# Mutating a minibinder against a PemK/MazF family toxin

Target, a bacterial PemK/MazF family toxin from a type II toxin-antitoxin system: MNPKPGEVWLVDLGLAAKMRPVVIISRYDPNPPRALVIYVPVTTQYRGSAYEVVLPKFPFLQEGSVANVQGLGSIPSVRLERKLGELSDEVMFNIKQALVFALDLEVDIQQDGSPDADA

Starting minibinder, 91 residues: DAIRIKVYKMEKEKADEIMEIIEKLLPNAKVTVQDAHNPPSGEKYRIVSLFDPEDNVLVSAMSSSRSDKAKIFLFYKRETPIVEKLKEVLQ

The binder lays its strands across a target helix bearing acidic D89 and E90, hydrophobic F93, V100 and F101, and polar K96 and Q97. It also reaches the target's G48–A50 loop and its tail around V107. All structures and binding effects here are computed rather than measured, so they may be mistaken.

Each variant is made from, and compared with, the best design so far, called the parent. Mutations are always in the binder.

## Y45F

Q: Binder Y45 rests against target A50 and F101. Should Y45F go into the affinity-maturation round?

A: Optional; predicted binding seems unaffected, and the parent stays. Phenylalanine keeps the same contacts, suggesting that the hydroxyl adds little.

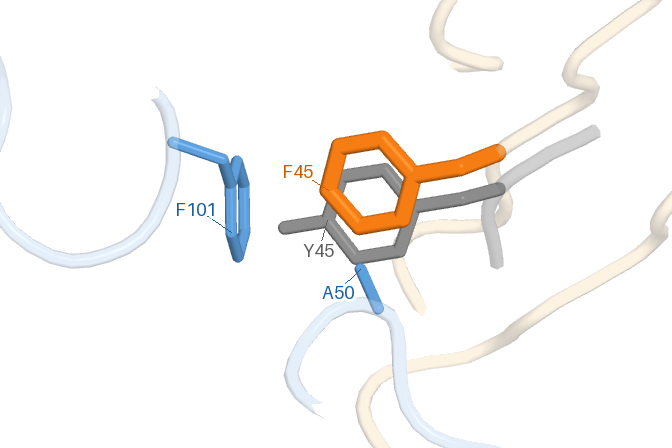
Y45F near target A50 and F101, with the old side chain gray, the new one orange and target residues blue. The close-ups each come from a single predicted structure, whose polar contacts are dashed; some don't hold up in repeat predictions, and the text doesn't count them.

## Q34R

Q: Binder Q34 only grazes target S49 and E52. Weaker or stronger: the binder with Q34R?

A: Stronger, by prediction, and this becomes the parent. R34 hydrogen-bonds to the backbone of target S49 and E52, probably because arginine's donors reach farther. Elsewhere, binder K71 gains a salt bridge with target E106.

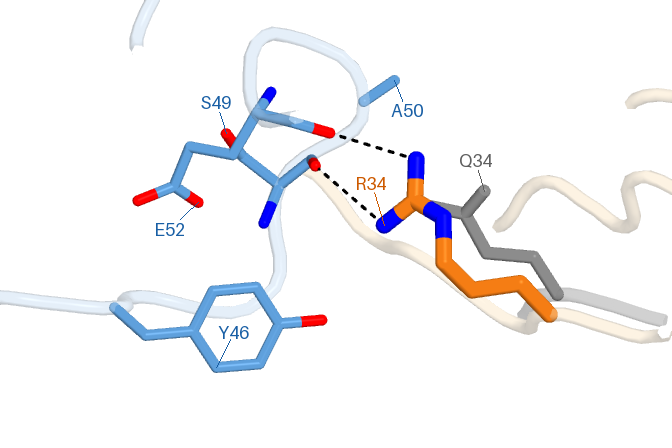
Q34R near target Y46, S49, A50 and E52.

## Y45F+F75M+E84K

Q: Binder Y45 touches target A50 and F101, binder F75 lies on target F93, K96 and Q97, and binder E84 has no lasting contact. Does Y45F+F75M+E84K bind less well than the parent?

A: No, it is predicted to bind better, and all three mutations carry forward. F45 keeps its partners, M75 touches target F93 and Q97, and K84 stays free. Binder N38 gains a hydrogen bond to the target's A50 backbone, while binder K71 loses its salt bridge. Flexible methionine may fit the helix better, but no single mutation can be credited.

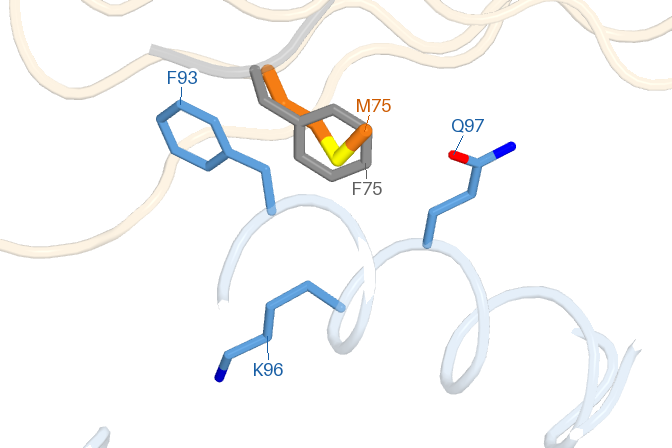
F75M near target F93, K96 and Q97.

## K77R

Q: Binder K77 lies against target D89 and forms a salt bridge with it. Is the K77R variant worse at binding than the parent?

A: No, they are comparable as modelled, so K77 stays. Arginine preserves the bridge, and binder M75 gains contact with target K96. Either positive side chain appears to serve.

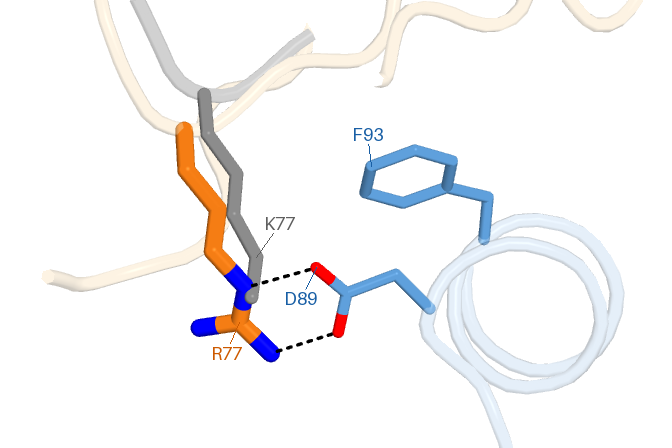
K77R near target D89 and F93.

## K6W

Q: Binder K6 brushes target V107, D108 and I109. Should K6W go into affinity maturation?

A: Optional; computed binding is about the same, and it is not kept. Tryptophan merely skims target I109, apparently finding no pocket for its ring.

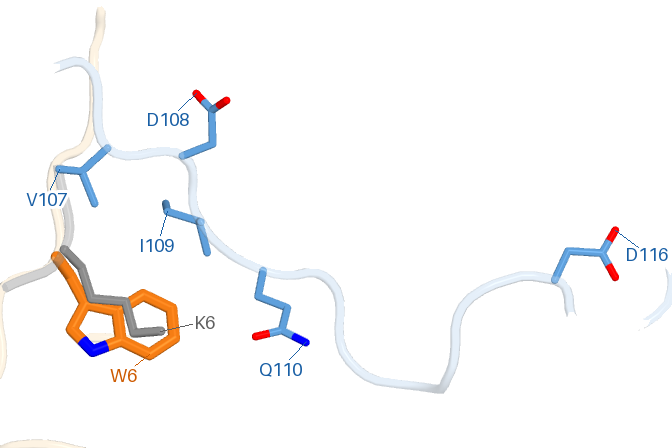
K6W near target V107, D108 and I109.

## V7Y+F45M+Q91Y

Q: Binder V7 touches target V107, and their backbones hydrogen-bond. Binder F45 meets target A50 and F101, while binder Q91 has no stable partner. Weaker or stronger: the binder with V7Y+F45M+Q91Y?

A: Weaker, by prediction, so the parent stands. Y7 touches target E106 and V107 without the backbone bond, M45 keeps its partners, and Y91 remains free. Binder K9 gains a salt bridge to target E106, and binder M62 reaches target Q97. Losing the backbone bond or the ring at position 45 may outweigh these gains.

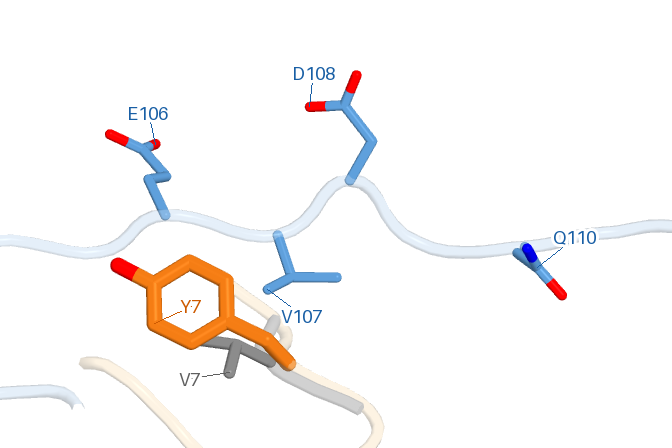
V7Y near target E106, V107 and D108.

## K6Y+V7Y+M75K

Q: Binder K6 skims the target's tail, binder V7 pairs with target V107, and binder M75 sits on target F93 and Q97. Does K6Y+V7Y+M75K bind less well than the parent?

A: Yes, far less well in the prediction, and it is dropped. The variant cannot be placed reliably on the target, so its contacts are unknown. Burying a charge beside target F93 is a plausible cause, though the tyrosines may contribute.

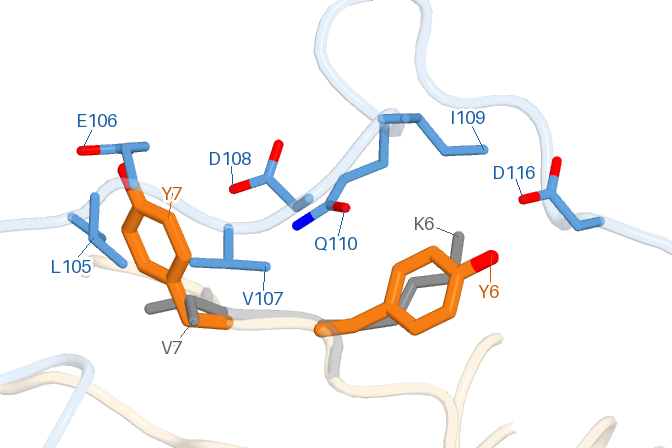
K6Y and V7Y, laid onto the parent's pose, near target E106, V107, D108 and I109.

## M75Y

Q: Binder M75 contacts target F93 and Q97. Is the M75Y variant worse at binding than the parent?

A: Yes, it is predicted to be far worse, and M75 stays. Y75 touches target F93, K96 and Q97, but binder F73 loses target Q97 and binder N38 loses its bond to target A50. Phenylalanine reached the same residues in earlier designs, so the added hydroxyl may be what this spot cannot accommodate.

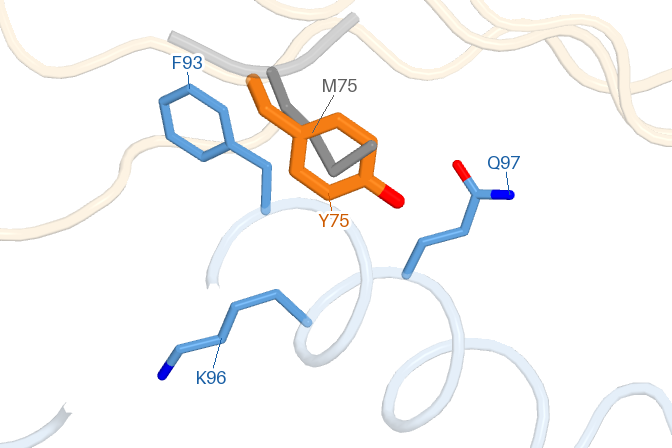
M75Y near target F93, K96 and Q97.

## M75L

Q: M75L replaces the same methionine over target F93 and Q97 with a branched side chain. Should it join the maturation round?

A: Optional; modelled binding seems unaffected, and the parent is retained. L75 touches only target F93, which binder K77 now meets too. Nonpolar contact with that ring may be enough here.

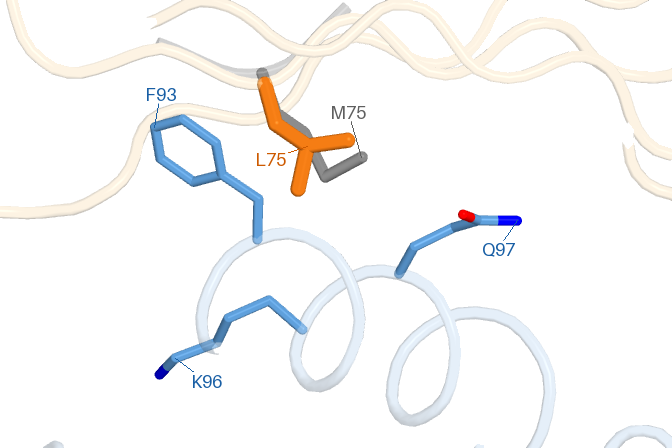
M75L near target F93, K96 and Q97.

## A36V

Q: Binder A36 nestles against target S49 and A50. Weaker or stronger: the binder with A36V?

A: Weaker, as computed, so alanine stays. Valine adds contact with target G48, but binder R34 loses hydrogen bonds it makes in the parent to target Y46 and the S49 backbone. The extra bulk probably nudges the loop away from the arginine.

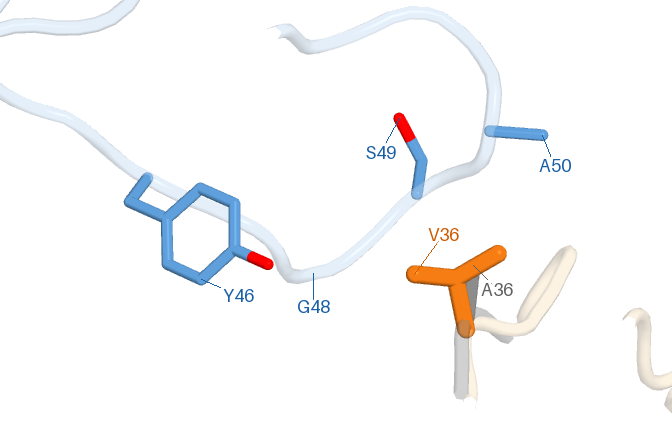
A36V near target Y46, G48, S49 and A50.

## F51W+K77R+K87L

Q: Binder F51 lies on target E90 and F93, binder K77 pairs with target D89, and binder K87 grazes target D118. Does F51W+K77R+K87L bind less well than the parent?

A: No, it is expected to bind about as well, and the parent remains. W51 adds target D89, R77 adds target F93, and L87 has no steady partner. Meanwhile, binder I3 loses target M92 and binder N56 loses target F93, so gains and losses may cancel.

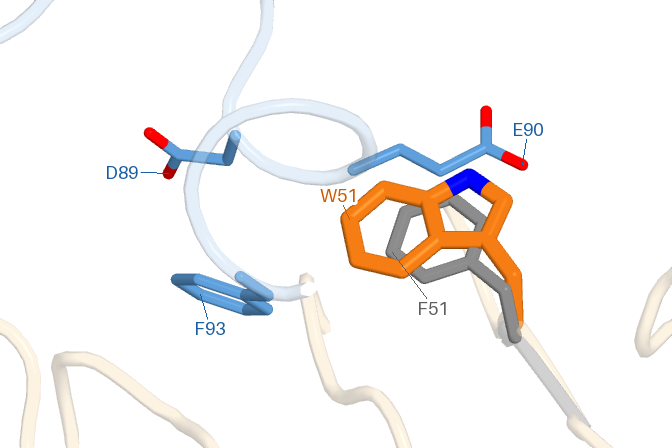
F51W near target D89, E90 and F93.

## L58M

Q: Binder L58 touches target F93. Is the L58M variant worse at binding than the parent?

A: No, it is predicted to be better, and it becomes the parent. M58 spans target E90, F93 and N94, and binder I5 gains contact with target K96. The longer, unbranched side chain likely follows the helix surface more closely.

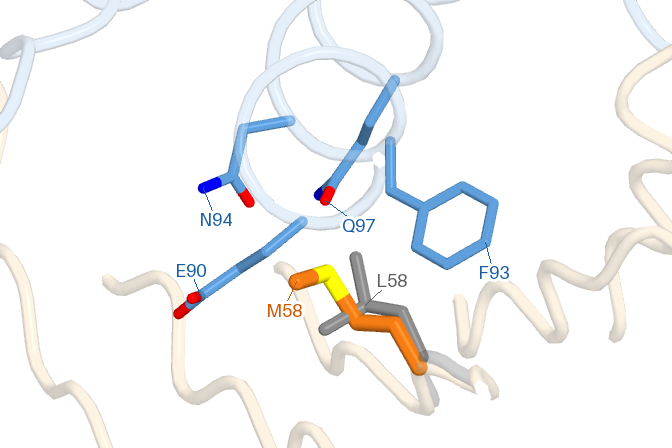
L58M near target E90, F93, N94 and Q97.

## R34E+K77M+E79F

Q: Binder R34 hydrogen-bonds to target Y46 and the backbone of S49 and E52. Binder K77 pairs with target D89, and binder E79 brushes target D118. Should R34E+K77M+E79F go into affinity maturation?

A: No; it seems to undermine predicted binding severely, and it is discarded. E34 loses hold of the target, M77 touches target D89 and F93 without a salt bridge, and F79 rests on target D118. Removing positive charges near acidic target residues is a likely cause, though the effects are not separated.

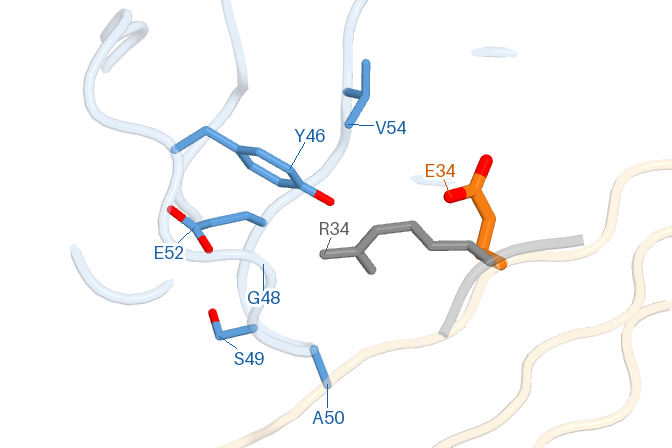
R34E near target Y46, S49 and E52.

## H37V+F51L+F73V

Q: Binder H37 bonds backbone to backbone with target G48. Binder F51 covers target E90 and F93, and binder F73 covers target Q97 and V100. Weaker or stronger: the binder with H37V+F51L+F73V?

A: Far weaker, by prediction, so the parent stays. V37 and L51 keep their partners, but V73 holds only target V100. Binder M58 loses target E90 and N94, and binder S60 loses its hydrogen bond to target Q97. Smaller side chains probably loosen the core, and new contacts from binder R4 and K71 to the target's tail do not compensate.

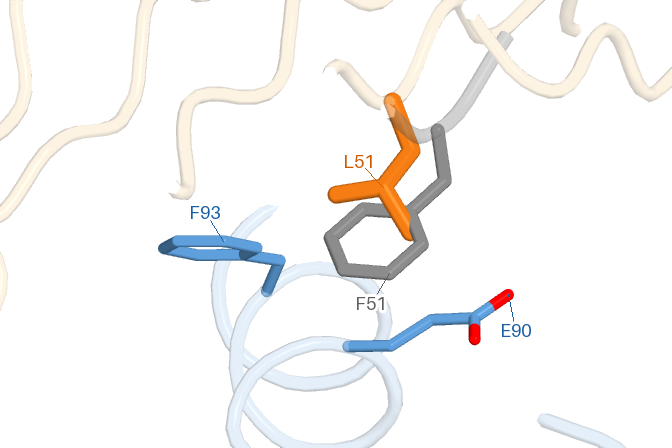
F51L near target E90 and F93.

## R34K

Q: Binder R34 bonds to target Y46 and the backbone of S49 and E52. Does the R34K variant bind less well than the parent?

A: No, about as well in the model, though R34 is retained. Lysine keeps the backbone bonds but not the one to target Y46, and binder S60 loses its bond to target Q97. A long, positive donor reaching the backbone seems to be what matters.

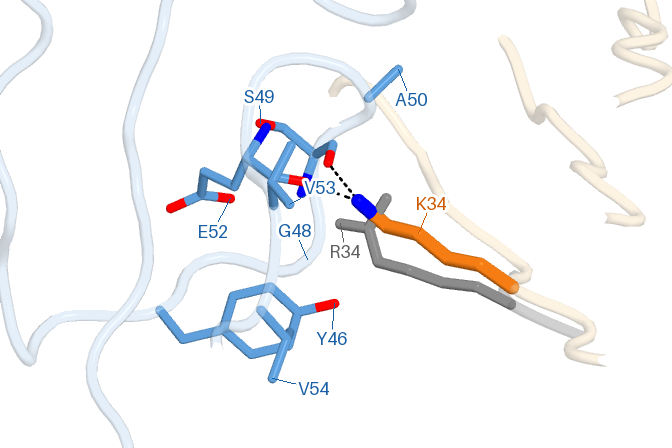
R34K near target Y46, S49 and E52.

## V7D

Q: In the current parent, binder V7 has no persistent target contact. Is the V7D variant worse at binding?

A: No, predicted binding is comparable, and V7 stays. D7 touches target V107 and hydrogen-bonds to its backbone through both main chain and side chain, while binder I5 also reaches that residue. These added contacts do not explain the unchanged result.

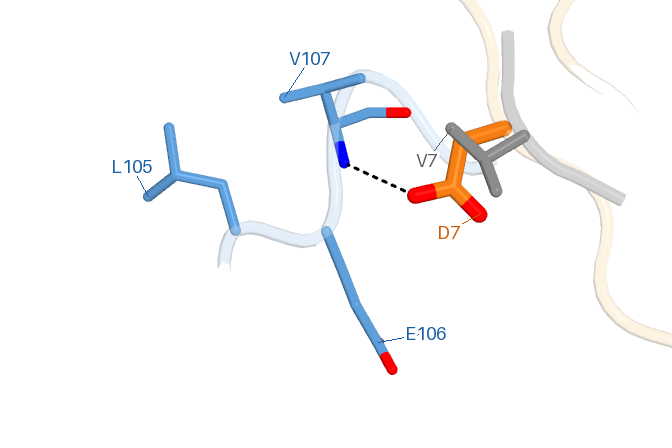
V7D near target L105, E106 and V107.

## H37S+N56F+S60L

Q: Binder H37 pairs with the target's G48 backbone. Binder N56 hydrogen-bonds to target D89 and touches target F93, and binder S60 hydrogen-bonds to target Q97. Should H37S+N56F+S60L enter the maturation round?

A: No; it seems to weaken modelled binding and is left out. S37 keeps the backbone bond, but F56 and L60 merely rest on target D89 and Q97, respectively. Leaving those polar groups against nonpolar side chains may be the cost, though no mutation is tested alone.

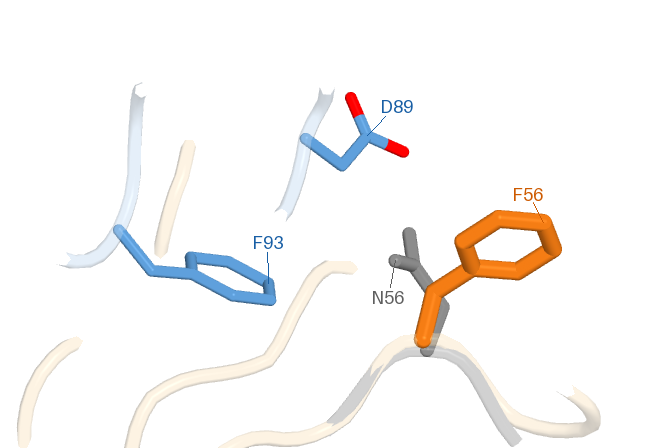
N56F near target D89 and F93.

## M75I

Q: Binder M75 lies against target F93 and Q97. Weaker or stronger: the binder with M75I?

A: Neither, as predicted, and methionine stays. I75 touches only target F93, which binder K77 also picks up. As with leucine, an aliphatic side chain appears sufficient.

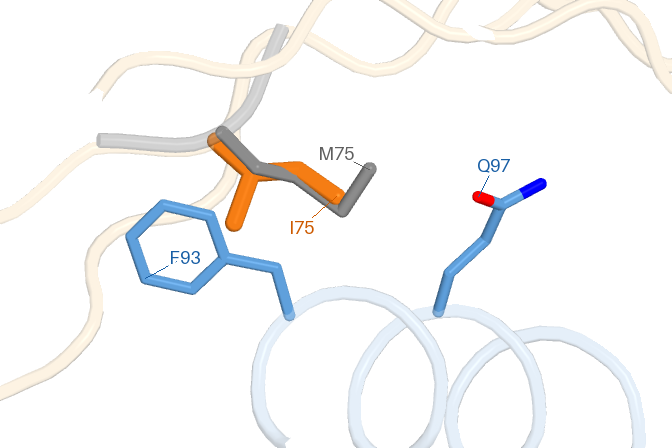
M75I near target F93 and Q97.

## What this target wants

The best design carries Q34R+Y45F+L58M+F75M+E84K. It is predicted to bind far better than the start, with a confidently modelled interface.

Its sequence: DAIRIKVYKMEKEKADEIMEIIEKLLPNAKVTVRDAHNPPSGEKFRIVSLFDPEDNVMVSAMSSSRSDKAKIFLMYKRETPIVKKLKEVLQ

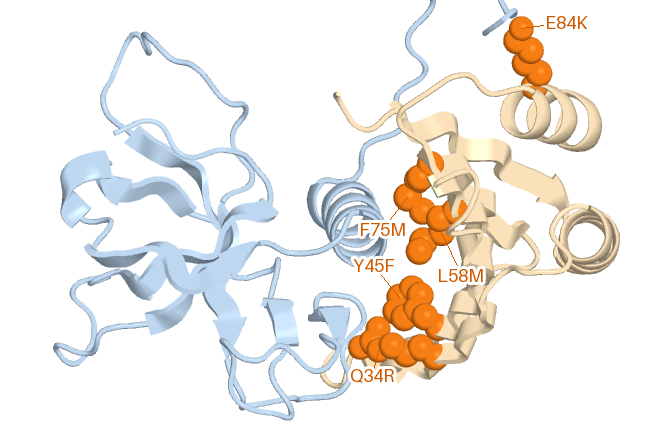
The final complex, with the target pale blue, the binder pale orange and side chains that differ from the start as orange spheres.

The predictions favor a hydrophobic core around target F93, built from binder I3, F51, M58 and M75. Binder F45, M62 and F73 extend it toward target V100 and F101. Methionine is preferred to leucine at binder position 58, whereas methionine, leucine and isoleucine all suit position 75, and either phenylalanine or tyrosine suits position 45.

Around that core, they favor polar partners. Binder position 34 does best with arginine or lysine reaching the backbone of target S49 and E52, helped by a small alanine at binder position 36. Target D89 is met by binder N56 and a positive residue at 77, target E90 by binder K30, and target Q97 by binder S60.

The predictions argue against tyrosine at binder position 75 and added bulk at 36. Less certainly, because these mutations come in combinations, they disfavor lysine at 75, an acid at 34, loss of the charge at 77, shrinking the rings at 51 and 73, and nonpolar residues at 56 and 60. The mutations tried at binder positions 6 and 7, facing the target's tail, bring no predicted gain.